Scientist: The target is a TetR/AcrR family transcriptional regulator from Alphaproteobacteria.

Target sequence: MDQIASQGAPEPSERRRLPPEERRRMIVEGAAAFFADVGLDGKTRDLASRLGVTQSLLFNYFANKAELIEAVYEHVYIDRMSPDWQAHLTDRSQPLRDRILSFYAEYSAAIFQHEWLRIFMFSGLAGTALNRRYLEHMGTVLLGPMLEEIRAAAPGPDLPGVEDIWNLHGGIIYIGIRRHIYQMPTPEDPMPAIEAAVDRFLRAYGL

Starting minibinder: MTLEELQALYGRMEREYEKLTKEYIKDAADLAASGMGDDAVDRQLDLNAMLDNILDLATDLEDVFQDIKEAAAAQ

Colleague: All the structures and effects on binding discussed here are computed, and none is measured.

Scientist: What does D63A, in the binder's second helix, do?

Colleague: Predicted affinity is lower. Binder D63 forms a salt bridge with target R45, and it both hydrogen-bonds to and rests against target Q55. Alanine can make neither polar contact, which probably explains the loss, though the variant has no reliable pose to inspect.

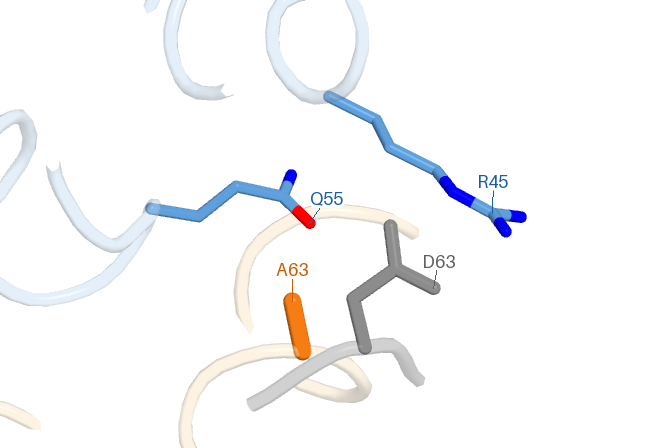
D63A beside target R45 and Q55, with the old side chain gray, the new one orange and target residues blue. Only one of the repeated predictions is pictured each time, with dashes for its possible hydrogen bonds; the description keeps to bonds found in a majority of the models.

Scientist: And N53D, earlier in that helix?

Colleague: It ranks far lower. Binder N53 nestles against target N64 and A66, hydrogen-bonding to N64 and the backbone of A66. Aspartate has a similar shape, but it is charged and its side chain cannot donate a hydrogen bond. The variant's placement is uncertain, so I can only infer that the neutral amide matters.

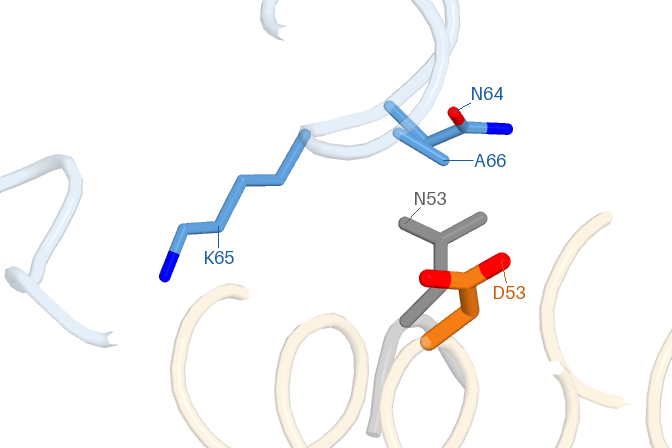
N53D with target N64, K65 and A66.

Scientist: What about D46P, also in the second helix?

Colleague: Predicted affinity is about the same, and the starting design remains the parent. The salt bridge from binder D46 to target R132 disappears, and proline only grazes target G127. That bridge appears dispensable.

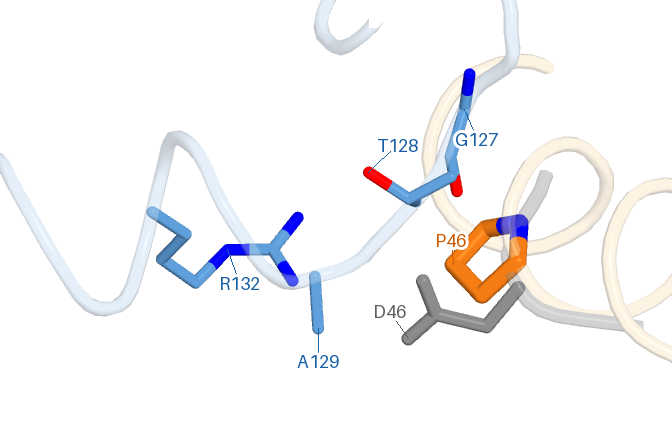
D46P near target G127, T128, A129 and R132.

Scientist: How does L20V fare, in the first helix?

Colleague: It is expected to be a much weaker binder. Binder L20 lies against target N64. Valine is shorter and less suited to a helix, so it may fail to fill that space, but there is no dependable model of the new contact.

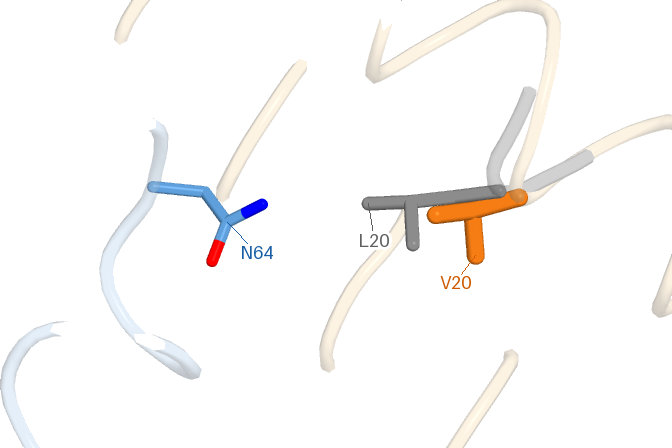
L20V beside target N64.

Scientist: Back at binder position 46, what happens with D46L?

Colleague: Predicted affinity is far lower, and no clear binding mode emerges. Losing the bridge to target R132 is not a sufficient reason, since proline loses it too. The contacts leave this result unexplained.

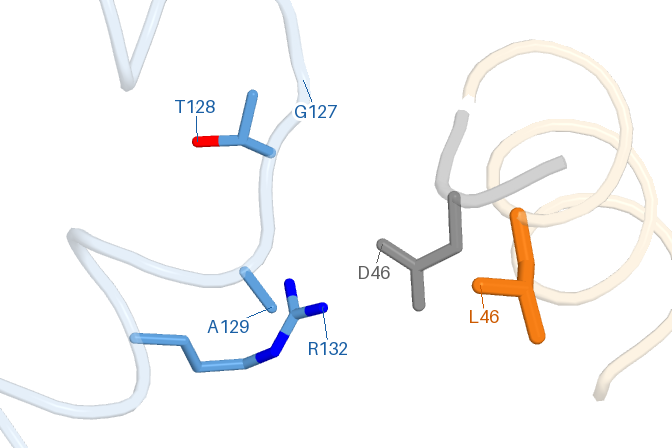
D46L near target G127, T128, A129 and R132.

Scientist: What does E16L do in the first helix?

Colleague: It is predicted to weaken binding greatly. Binder E16 leans on target A63 and hydrogen-bonds to N64, while sitting near the like charge of target E67. Leucine removes that possible repulsion but also the hydrogen bond, which may matter more. The resulting pose is unreliable.

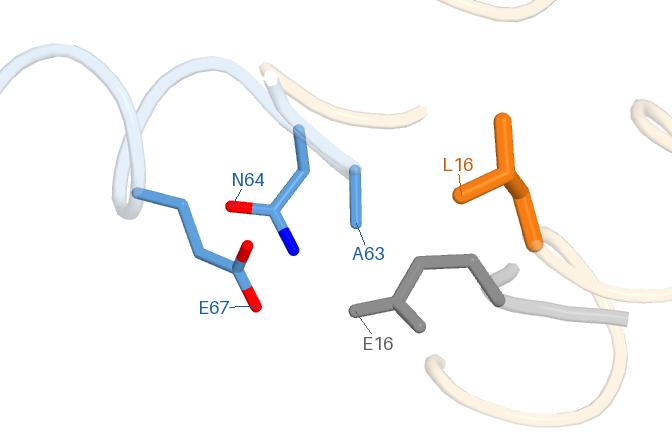
E16L laid onto the parent's pose, with target A63, N64 and E67.

Scientist: And the polar swap E16N?

Colleague: That also ranks far lower, again without a trustworthy pose. Asparagine can hydrogen-bond but is shorter than glutamate. Together, the two swaps suggest that engaging target N64 takes both reach and a polar tip.

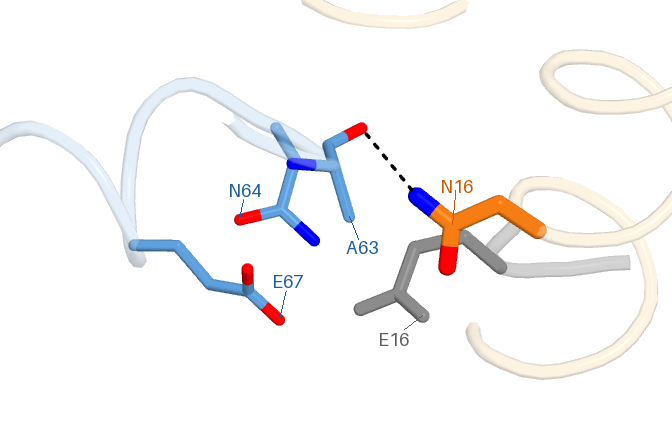
E16N with target A63, N64 and E67.

Scientist: What about M1D, in the loop at the binder's N-terminus?

Colleague: Predicted affinity is higher, and this becomes the parent. Methionine rests on target S56 and N60, whereas aspartate touches target T54 and hydrogen-bonds to both the side chain and backbone of S56. A small hydrogen-bond acceptor plausibly suits this polar patch.

Elsewhere, binder L9 meets target Q55, binder R12 meets target F59, and binder D67 pairs with target R45. Binder D46 loses its bridge to target R132, and binder D60 comes away from target F59.

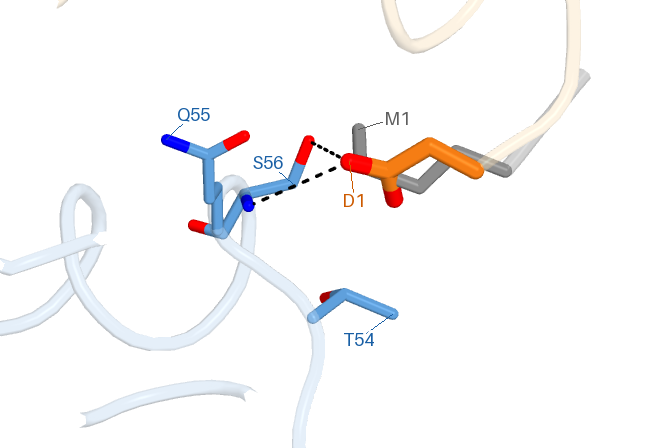
M1D with target T54, Q55 and S56, the old binder laid onto the new pose.

Scientist: On that parent, what does E5L do, early in the first helix?

Colleague: It is predicted to weaken binding sharply. Binder E5 only brushes target S56, and the leucine variant cannot be placed with confidence. So faint a contact does not account for the drop.

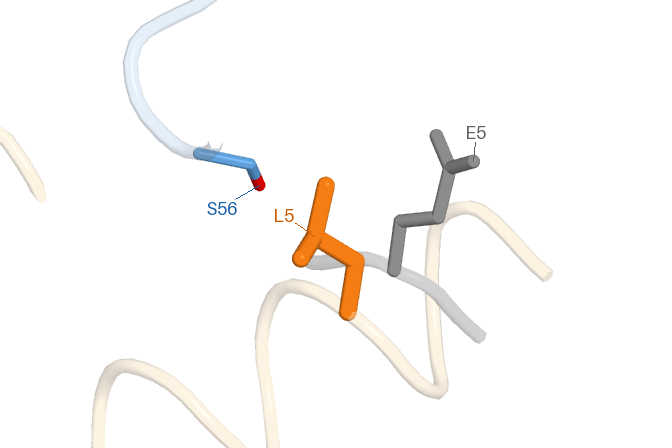
E5L laid onto the parent's pose, beside target S56.

Scientist: And L45N, in the second helix?

Colleague: It ranks about level, so the parent stays. Binder L45 skims target G127 and R132, while asparagine makes no lasting contact. The bridge from binder D46 to target R132 returns without a net benefit, another sign that this edge contributes little.

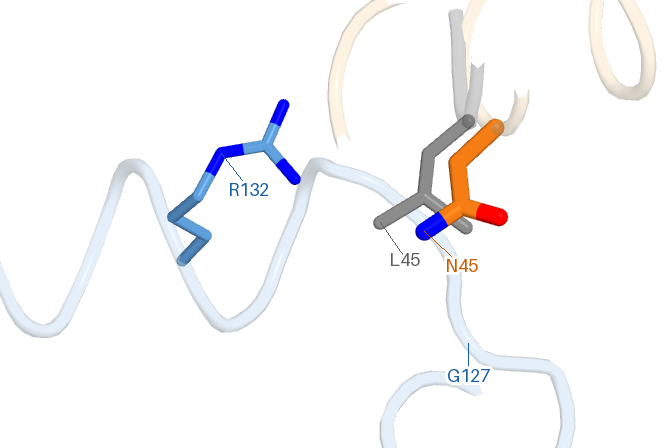
L45N near target G127 and R132.

Scientist: How does the trial of D60G go, further along that helix?

Colleague: Predicted affinity is far higher, and the swap joins M1D in the new parent. Binder D60 hydrogen-bonds to target T44, while glycine makes only light contact with target Q55 and F59. The binder shifts: its D56 now hydrogen-bonds to the backbone of target T44, its D52 forms a salt bridge with target K65, and its L9 reaches target N60. Binder D1, L9 and R12 give up their packing against target T54, Q55 and F59, respectively.

Glycine usually destabilizes a helix, so the likely benefit is that removing the side chain lets its neighbors settle into better positions.

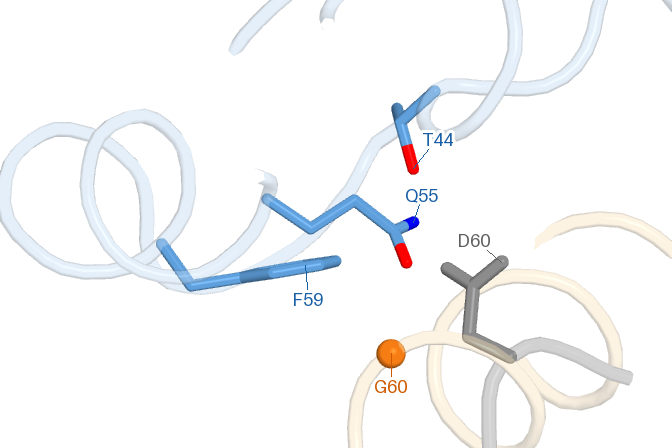
D60G with target T44, Q55 and F59.

Scientist: What does D46Y do in this setting?

Colleague: Predicted affinity hardly changes, and the swap is not kept. Binder D46 now just grazes target G127, and tyrosine finds no steady partner. Leucine's result therefore seems unlikely to reflect bulk alone, although the parents differ.

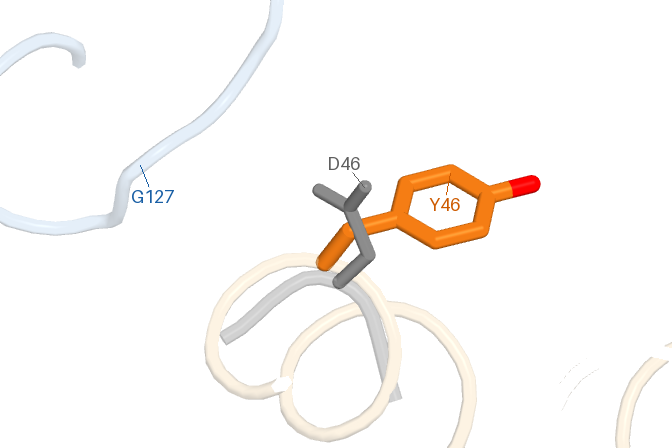
D46Y near target G127.

Scientist: And D1A, back at the N-terminus?

Colleague: It ranks about the same, and the parent keeps D1. Aspartate here hydrogen-bonds to target S56 and N60, while alanine has no persistent contact. Those bonds seem to add little in this pose. The earlier gain may have come partly from removing methionine, or may have depended on the earlier pose.

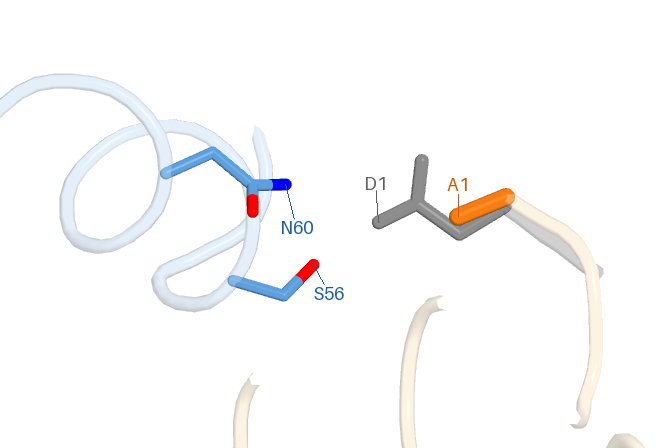
D1A with target S56 and N60.

Scientist: What about L9K, in the first helix?

Colleague: That is expected to be a far weaker binder. Binder L9 fits against target S56, F59 and N60. Lysine trades this packing for hydrogen bonds to N60 and to the side chain and backbone of S56. Binder T59 gains hydrogen bonds to target R45 and Q55, but binder D1 and R12 lose theirs to target S56 and N60. The new polar contacts apparently cannot replace leucine's nonpolar fit, and confining a charge may add a cost.

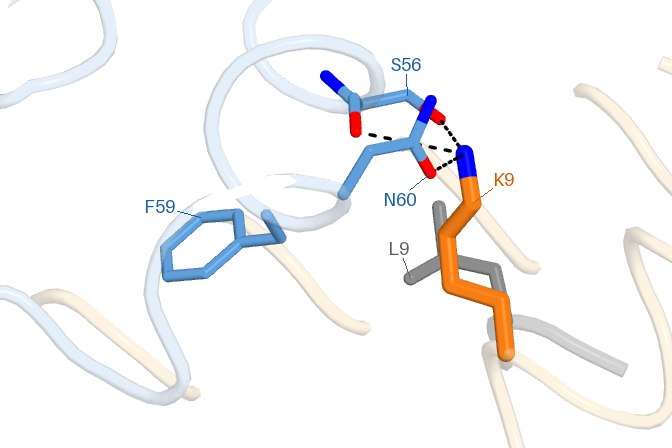
L9K with target S56, F59 and N60.

Scientist: Returning to binder position 60, what does G60L do?

Colleague: It ranks lower than the parent. Leucine presses against target Q55 and F59, which glycine scarcely reaches. Binder R12 gains a hydrogen bond to the backbone of target F59, binder D42 pairs with target R132, and binder E16 is no longer close to target E67. However, binder L9 loses its hold on target F59 and N60. Filling the space may prop the binder away from more valuable packing.

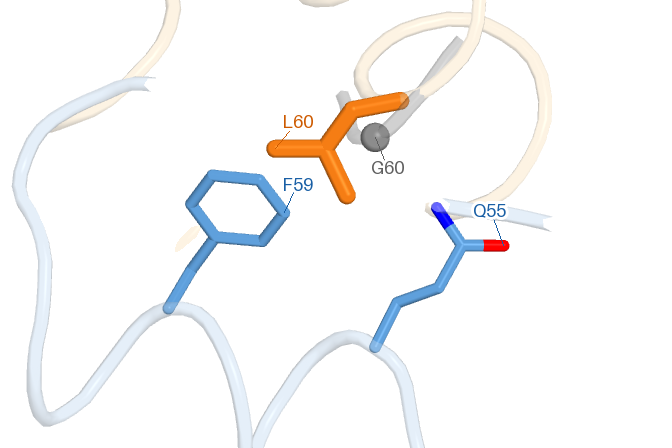
G60L beside target Q55 and F59.

Scientist: And L57F, one helical turn away?

Colleague: Predicted affinity is lower. Binder L57 sits against target F59. Phenylalanine keeps that contact and extends to target A63 and N64, while binder D1 loses its bond to target S56. Given D1A, that lost bond is an unlikely cause. The ring may instead crowd the region around target N64.

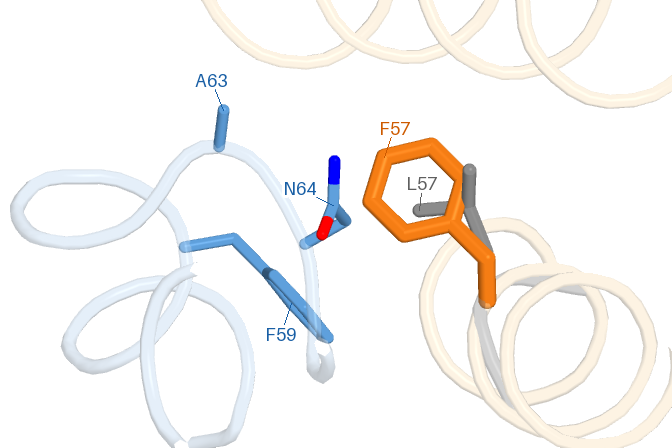
L57F with target F59, A63 and N64.

Scientist: What happens with L9Q?

Colleague: It is predicted to weaken binding, though less severely than lysine. Glutamine hydrogen-bonds to the same partners as lysine, with the same gains and losses elsewhere. It keeps leucine's packing against target S56, but not against F59 or N60. That remaining contact and its lack of charge may soften the penalty.

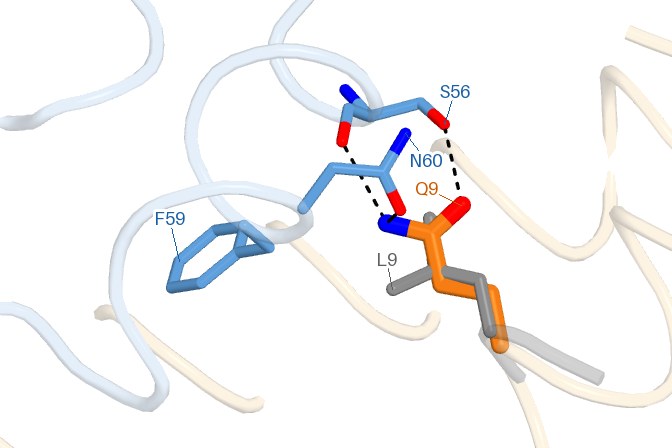
L9Q with target S56, F59 and N60.

Scientist: Which design ranks highest overall?

Colleague: M1D+D60G, which ranks far higher than the start and has a confidently predicted interface.

Its sequence: DTLEELQALYGRMEREYEKLTKEYIKDAADLAASGMGDDAVDRQLDLNAMLDNILDLATGLEDVFQDIKEAAAAQ

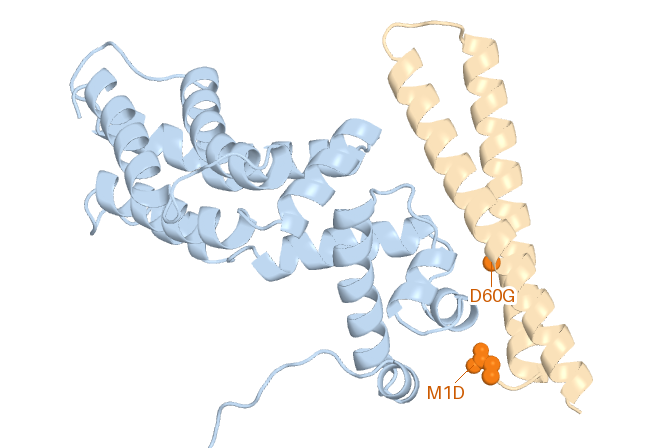
The final complex, with the target pale blue, the binder pale orange and side chains that differ from the start as orange spheres.

Scientist: So what does this target want from a binder?

Colleague: The predictions favor nonpolar side chains around target F59, supplied by binder L9, M13 and L57, with glycine leaving room at binder position 60. Around target N64, they favor a long polar side chain at binder position 16, leucine at 20 and a neutral amide at 53. An acid at binder position 63 suits target R45. The final model also pairs binder E62 with target R45, binder D52 with target K65 and binder D56 with target T44, though no swap tests these residues or M13.

The predictions disfavor polar residues at binder position 9, shorter side chains at 16 or 20, an acid at 53, phenylalanine at 57, and aspartate or leucine at 60. Binder positions 1 and 46 allow some variety, but leucine at 5 or 46 is strongly disfavored even though both lie at the edge. Added contacts alone do not raise predicted affinity, so the safer course is to preserve the fit around target F59 and N64.